The target is a bacterial nucleotidyltransferase domain-containing protein, or possibly one domain of it. The site spans a helix and a neighboring strand, where exposed hydrophobic side chains lie among acidic ones.

Target sequence: MYNLVGNGYAKSRGPSGMYQHARNVLAQISESLREEFPAEIVTIRAFGSRVRGDHSGGSDFDVLVVVRKRMIPLEERIIDRFVEYEMSSGISFEPVIKSSESFEQEKRHGTLFYENVMNEGIPV

The starting minibinder, 65 residues long: QELEEEIEEVEALYRALRRMRMMLKRIMKENGKNSEAIRFLIKEIKEPMKFLKFLIKKLLRRLRQ

This is the structural model for those sequences.
Amino acid sequence: MYNLVGNGYAKSRGPSGMYQHARNVLAQISESLREEFPAEIVTIRAFGSRVRGDHSGGSDFDVLVVVRKRMIPLEERIIDRFVEYEMSSGISFEPVIKSSESFEQEKRHGTLFYENVMNEGIPV
Amino acid sequence: QELEEEIEEVEALYRALRRMRMMLKRIMKENGKNSEAIRFLIKEIKEPMKFLKFLIKKLLRRLRQ
């Protein structure tokens, strides 16, 4: 709806101060997670409506976090790290945690999720 | 100080809801079958999460005055 301009990408608003602020905060989260869990973090990508520019006012920044193996203690610490940065920055993130195996299955099946994340997503 | 304690309490509640939502997503993926009910709960938890985040912002602004 908000992208009503012809074929191809709709008229996009240029990066806003909020978008760039969110990208900077996400970069800090990514660095922090990779520093603490270098053996576990495989990929971190921003995706979704905030990256495409067609979001509603209440939308979170969708973030894919691919880890080698899903483990509850690890996932809790990843969530806590996002919460910490959300509290200090005011940016709202929606982390989606997937194992390498699960993400590879998404690739093999050509799921819409995989295509959206890889085609429209931005590595962080 | 009392305001700081309130902020910490609300943040702890927000964090608990985030962890609960994460756990629901794990259950939905692992089971596959009861997706509709769990998907509904995952969505419904977002509203109190949004409220708590709004409240934290409001309390932080008061603290910084």
């Amino acid at each position: 709806m908000y992208n009503l301009v012809g074929n191809g990408y709709a008229k996009s608003r240029g990066p806003s101060g909020m978008y760039q602020h969110a990208r900077n905060v996400l970069a800090q989260i990514s660095e922090s997670l990779r520093e603490e869990f270098p053996a576990e973090i495989v990929t971190i990508r921003a995706f979704g409506s905030r990256v495409r520019g067609d979001h509603s006012g209440g939308s979170d920044f969708d973030v894919l976090v691919v880890v080698r193996k899903r483990m509850i203690p690890l996932e809790e610490r990843i969530i806590d790290r996002f919460v910490e940065y959300e509290m200090s920055s005011g940016i709202s993130f929606e982390p989606v945690i997937k194992s390498s195996e699960s993400f590879e299955q998404e690739k093999r099946h050509g799921t819409l999720f995989y295509e959206n994340v890889m085609n429209e997503g931005i590595p962080v | 100080q009392e305001l700081e304690e309130e902020i910490e309490e609300v943040e702890a509640l927000y964090r608990a809801l985030r962890r609960m939502r994460m756990m629901l997503k794990r259950i939905m993926k692992e089971n596959g079958k009861n997706s509709e009910a769990i998907r509904f709960l995952i969505k419904e938890i977002k509203e109190p999460m949004k409220f708590l985040k709004f409240l934290i912002k409001k309390l932080l602004r008061r603290l910084r005055q």

The binder's first helix lay across the target's Ile72, Ile79, Val83 and Met87, with arginines and lysines reaching to Glu75, Asp80, Glu86 and Glu94. Its second helix added contacts near Met87, Ser92 and Asp60. All structures and binding changes here came from computer predictions, with nothing measured. Each design was built on the current lead and compared with it.

## Design 1: R21L and K46R

Together, R21L and K46R were predicted to diminish binding. The binder's Arg21 had formed a salt bridge with the target's Glu94, and its Lys46 with both Asp60 and Glu94. The new design could not be placed reliably. Leucine cannot pair with an acid, while arginine keeps the charge in a different shape, but neither swap was tested alone.

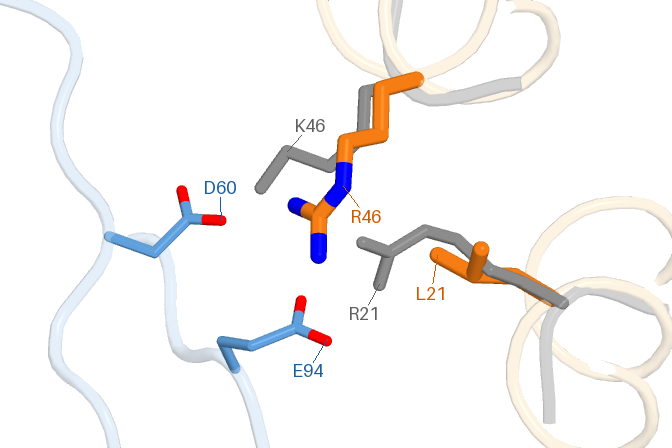
R21L and K46R laid onto the earlier pose near Asp60 and Glu94, with old side chains gray, new ones orange and target residues blue. Only one of the repeated predictions is pictured each time, with dashes for its possible hydrogen bonds; the text goes by what most predictions agree on, which may be fewer bonds.

## Design 2: K53Q

K53Q diminished predicted binding. On the binder's second helix, Lys53 had made a salt bridge with the target's Glu86 and a hydrogen bond to Ser92. With glutamine, the pose became uncertain, perhaps because it gave up the charge without offering much hydrophobic surface in return.

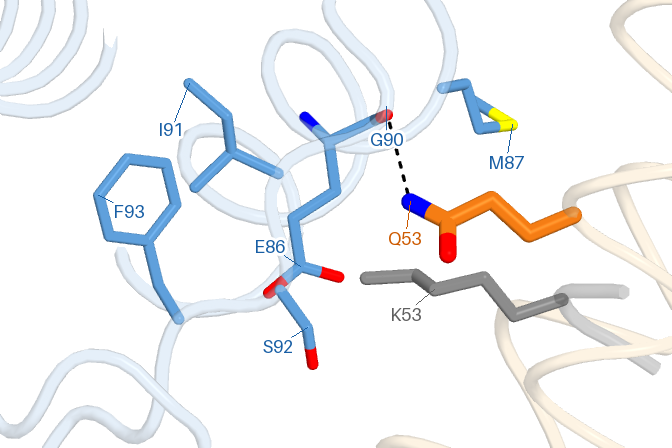
K53Q beside the target's Glu86, Met87 and Ser92.

## Design 3: R18H

Predicted binding fell with R18H. The binder's Arg18 had done three jobs from the first helix: resting on the target's Val83, pairing with Glu86 and hydrogen-bonding to the backbone of Phe93. Histidine, shorter and usually neutral, probably could not cover them all, and no dependable pose emerged.

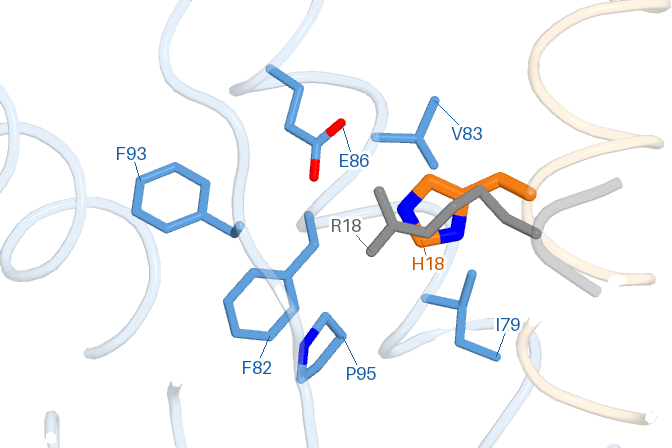
R18H near the target's Val83, Glu86 and Phe93.

## Design 4: I56L

I56L left predicted binding about the same. Either side chain at this second-helix position sat against the target's Met87, suggesting that the contact tolerates a modest change in hydrophobic shape. The starting design remained the lead.

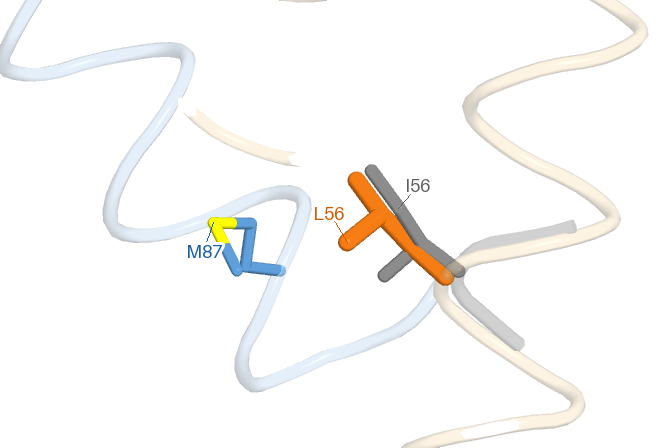
I56L next to the target's Met87.

## Design 5: K57M

K57M was predicted to boost binding. The binder's Lys57 had only grazed the target's Gly90, whereas methionine settled against it. Glycine leaves the backbone exposed, which may suit a flexible, uncharged neighbor. The binder's Lys53 also gained a hydrogen bond to the backbone of the target's Ile91. This design became the current lead.

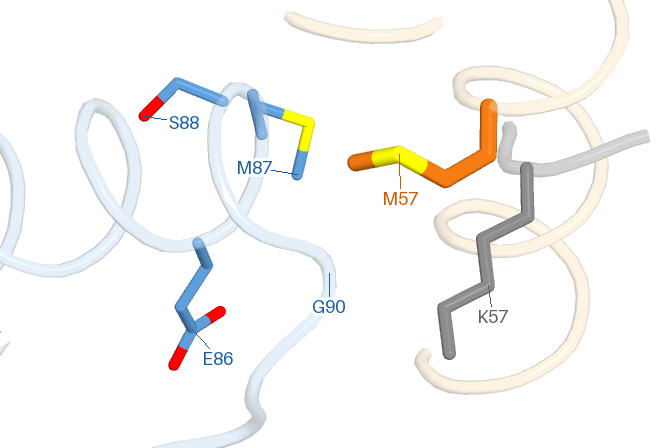
K57M by the target's Met87, Ser88 and Gly90.

## Design 6: K53P

With K53P, predicted binding dropped sharply. In the current lead, Lys53 touched the target's Met87 and hydrogen-bonded to Ser92 and the Ile91 backbone. Proline can donate neither bond and tends to disrupt helices, which may explain why the binder had no convincing placement.

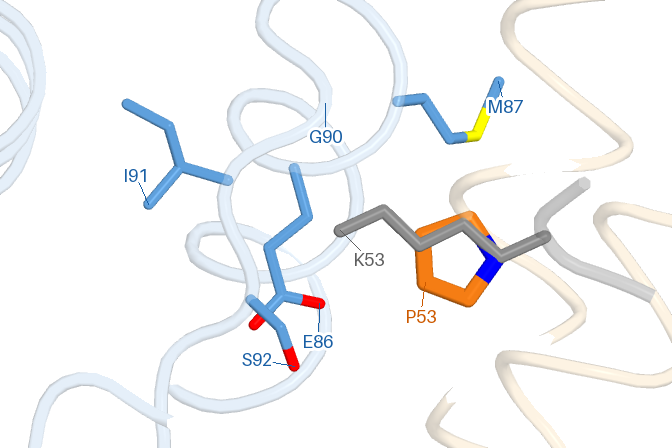
K53P near the target's Met87, Ile91 and Ser92.

## Design 7: R26F

R26F was predicted to diminish binding greatly. The binder's Arg26, late in the first helix, had lain against the target's Arg70 and Ile72 while pairing with Glu75. Phenylalanine left the pose in doubt. The salt bridge was apparently worth the cost of having two positive charges close together.

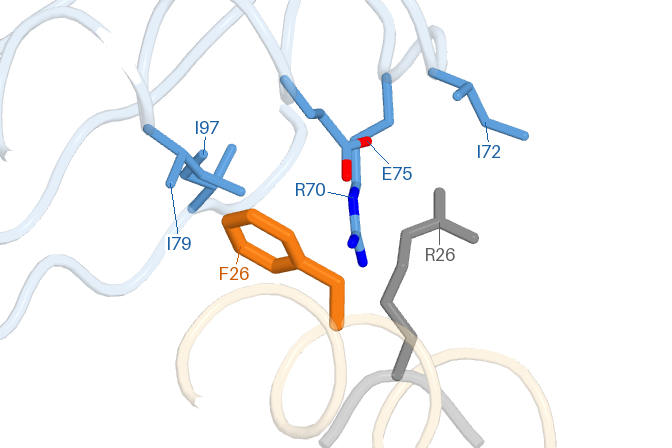
R26F among the target's Arg70, Ile72 and Glu75.

## Design 8: K53L

K53L boosted predicted binding. Leucine gave up lysine's hydrogen bonds to the target's Ile91 and Ser92 but nestled against Glu86, Met87, Gly90 and Ser92. The binder's first helix gained packing too. Given the glutamine and proline results, this position seemed to reward hydrophobic bulk that sits comfortably in a helix. Leu53 joined Met57 in the lead.

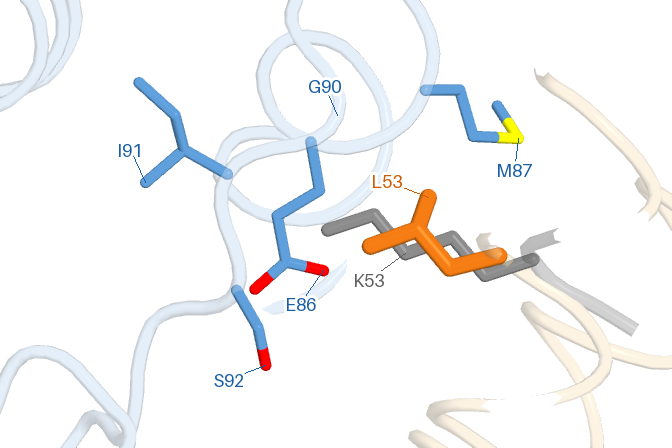
K53L beside the target's Glu86, Met87, Gly90 and Ser92.

## Design 9: R18E and K25L

The pair R18E and K25L was predicted to diminish binding severely. The binder's Arg18 had paired with the target's Glu86, and its Lys25 with Glu94, and each had hydrogen-bonded to the target's backbone. No trustworthy pose was found. Glutamate would face a like charge and leucine could make neither of lysine's polar contacts, so either or both could be responsible.

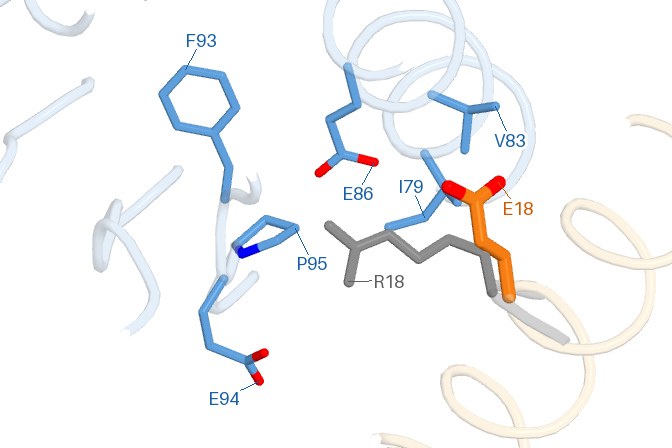
R18E laid onto the earlier pose, near the target's Val83, Glu86 and Phe93.

## Design 10: R18V

R18V caused a large fall in predicted binding. Arginine had stretched across the target's Ile79 and Val83 to reach Glu86 and the Phe93 backbone. Valine is hydrophobic but short and without a polar tip, and the binder's position became unclear. As with histidine, the likely problem was losing both reach and charge.

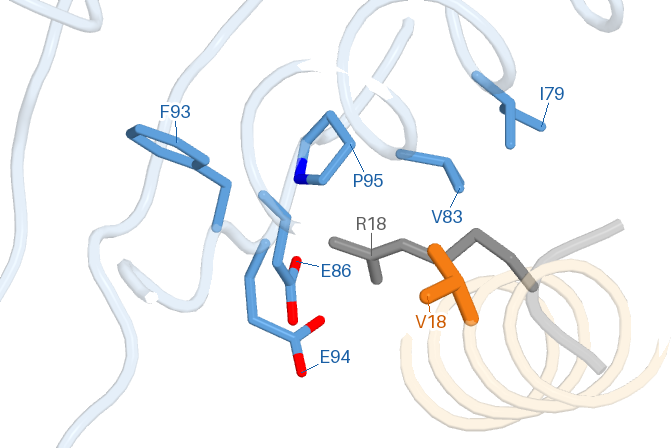
R18V near the target's Ile79, Val83, Glu86 and Phe93.

## Design 11: M22Y

Predicted binding rose with M22Y. In the first helix, Met22 had touched the target's Glu75, Glu76 and Ile79. Tyrosine kept Glu75 and Ile79, reached Ile97 and added a hydrogen bond to Glu75. A broad ring with a polar tip seemed well matched to this mixed surface. The binder's Glu30 also picked up a salt bridge with the target's Arg70, and although some packing was lost elsewhere, Tyr22 was carried forward.

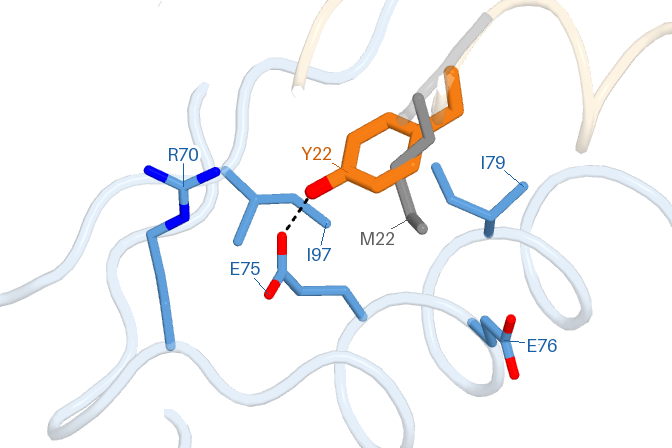
M22Y among the target's Glu75, Ile79 and Ile97.

## Design 12: Y22A

Y22A was predicted to diminish binding dramatically. Alanine removed the ring that had covered the target's Ile79 and Ile97, along with the hydroxyl that bonded to Glu75. The complex could no longer be modelled with confidence, consistent with position 22 being an anchor.

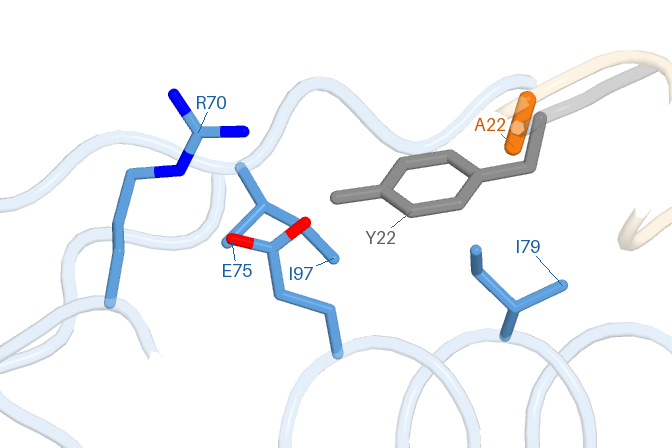
Y22A facing the target's Glu75, Ile79 and Ile97.

## Design 13: R15Y

R15Y diminished predicted binding. On the first helix, Arg15 had touched the target's Val83, while tyrosine spread over Asp80, Val83 and Met87. Yet the binder's Tyr14 lost its packing against the target's Glu86, and its Leu53 parted from Ser92. Those losses, or the removal of a positive charge near acidic residues, may have outweighed the wider footprint.

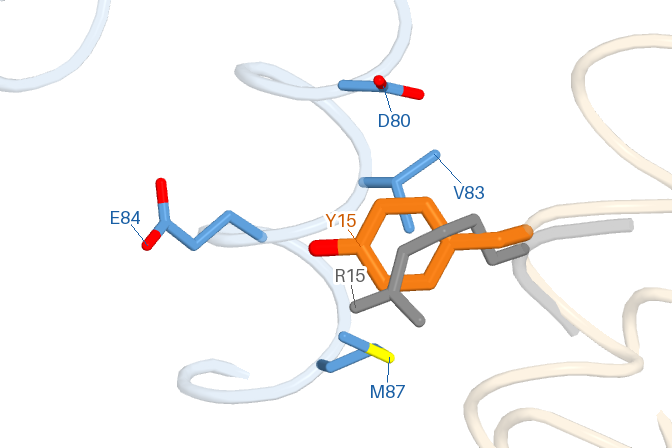
R15Y over the target's Asp80, Val83 and Met87.

## Design 14: K29L and E30K

Combining K29L with E30K made little difference to predicted binding. Neither lysine nor leucine at the binder's position 29 held a steady contact. Lys30 lost the salt bridge that Glu30 had made with the target's Arg70, suggesting that this pairing contributed little. The lead was unchanged.

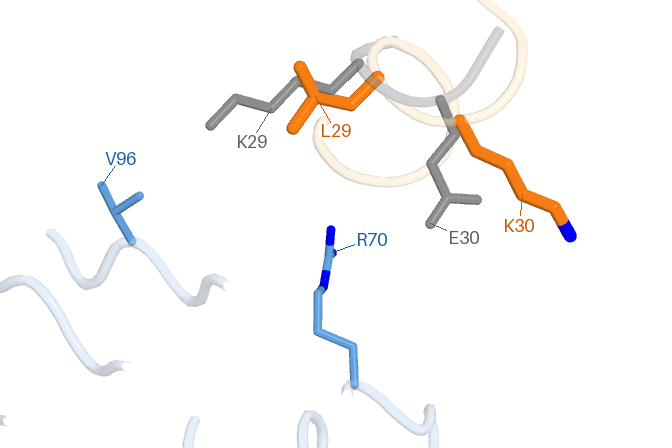
K29L and E30K near the target's Arg70 and Val96.

## Design 15: R26W

A steep decline in predicted binding followed R26W. Tryptophan still touched the target's Ile72 but lost arginine's packing and salt bridge with Glu75. Two aromatic replacements had now fared badly here, strengthening the inference that the pairing with Glu75 mattered.

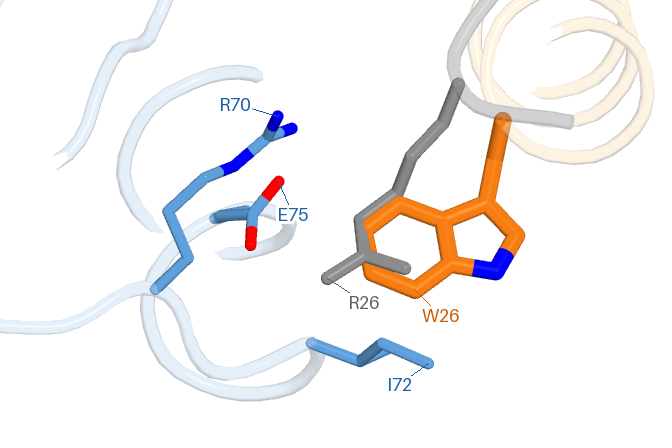
R26W beside the target's Arg70, Ile72 and Glu75.

## Design 16: Y22I

Y22I was predicted to diminish binding substantially. Isoleucine retained the target's Ile79 but lost Glu75 and Ile97, and the binder's Arg26 also stopped packing against Glu75. Hydrophobicity alone seemed insufficient. Alanine and isoleucine are both short, methionine reached farther, and tyrosine combined reach with a hydrogen bond.

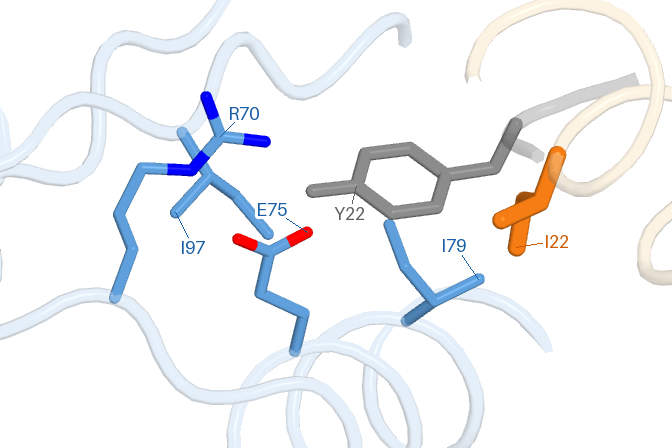
Y22I near the target's Glu75, Ile79 and Ile97.

## Design 17: R21Y

Predicted binding held roughly steady with R21Y. The binder's Arg21 had formed a salt bridge with the target's Glu94, and tyrosine replaced it with a hydrogen bond and packing against the same residue. A new salt bridge between the binder's Arg15 and the target's Glu84 may also have compensated. The lead kept its arginine.

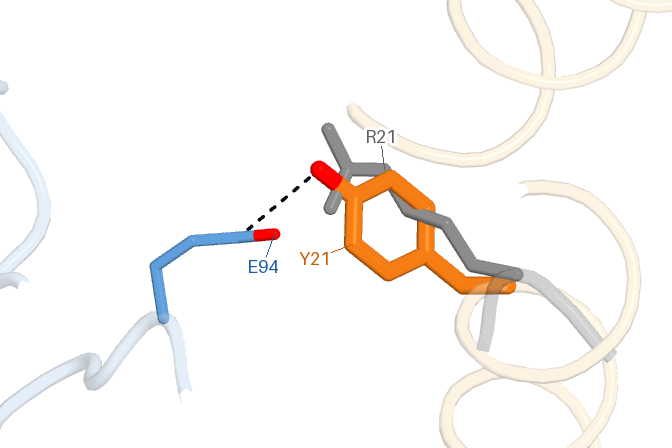
R21Y next to the target's Glu94.

## Design 18: K29E and L60K

Together, K29E and L60K were predicted to boost binding. The binder's Lys29 had lacked a steady partner, but glutamate formed a salt bridge with the target's Arg70, taking over from Glu30. On the second helix, Leu60 had only brushed the target's Met87, while lysine hydrogen-bonded to its backbone. The binder's Tyr22 gained a hydrogen bond to Arg70 as well. Both swaps supplied plausible polar contacts, so neither could take sole credit, and both entered the lead.

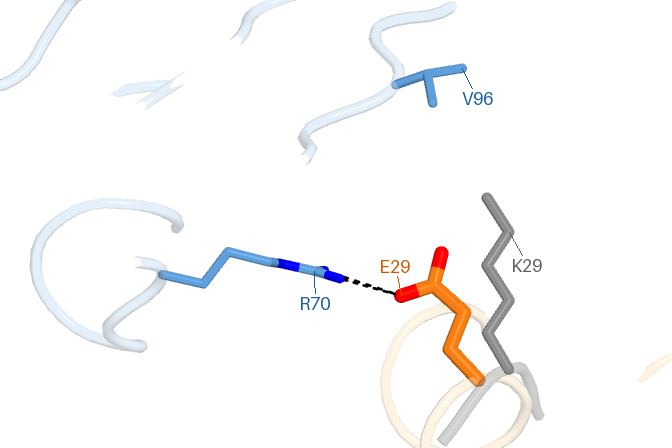
K29E near the target's Arg70 and Val96.

## Design 19: M28L and L52A

M28L with L52A had no clear effect on predicted binding. Neither binder position, one on each helix, made a lasting target contact before or after, which probably explains the tolerance. The swaps were not kept.

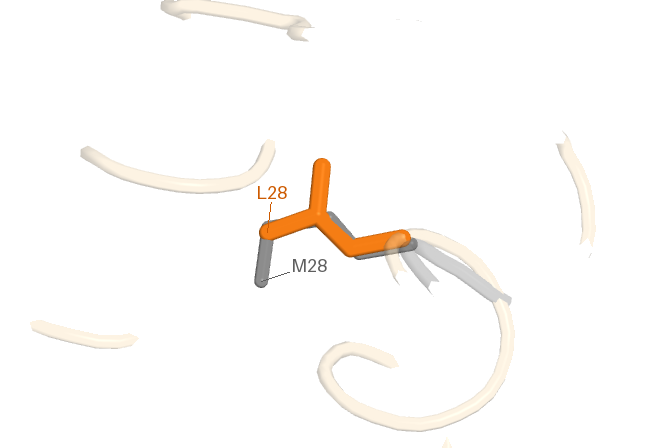
M28L, with no target residue close enough to be drawn.

## What the target wants

The best design overall was design 18, carrying M22Y, K29E, K53L, K57M and L60K. It had a confidently modelled interface and was predicted to bind far better than the start.

Final sequence: QELEEEIEEVEALYRALRRMRYMLKRIMEENGKNSEAIRFLIKEIKEPMKFLLFLIMKLKRRLRQ

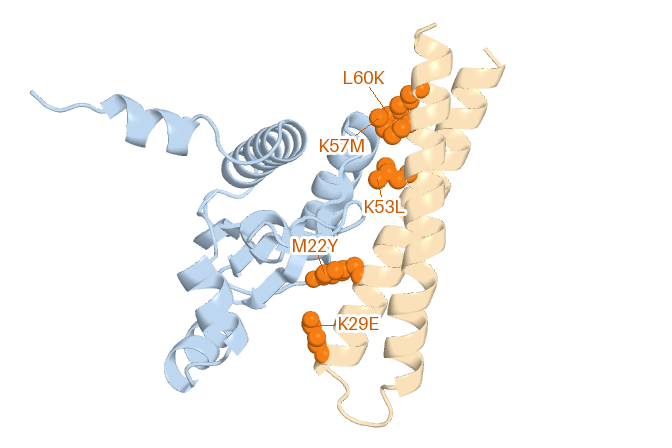
The final complex, with the target pale blue, the binder pale orange and side chains that differ from the start shown as orange spheres.

On the first helix, the predictions favored three anchors. Arg18 spanned the target's Val83 to reach Glu86 and the Phe93 backbone. Tyr22 covered the target's Ile79 and Ile97 while hydrogen-bonding to Glu75. Arg26 lay against the target's Ile72 and paired with Glu75. All three combine a long body that packs with a tip that makes polar contacts. Around them, the binder's Tyr14, Arg19, Arg21 and Lys25 engaged the target's acids, with tyrosine an acceptable alternative at 21.

On the second helix, the predictions favored hydrophobic side chains against the target's stretch from Met87 to Ser92: leucine at 53, isoleucine or leucine at 56 and methionine at 57. At the edges, the binder's Glu29 facing the target's Arg70 and its Lys60 reaching the Met87 backbone were favored as a pair.

The predictions argued against shortening or neutralizing position 18, short side chains at 22, aromatic rings at 26, tyrosine at 15, and glutamine or proline at 53. They favored extra hydrophobic packing where it fitted, provided the key salt bridges to the target's Glu75 and Glu86 stayed in place.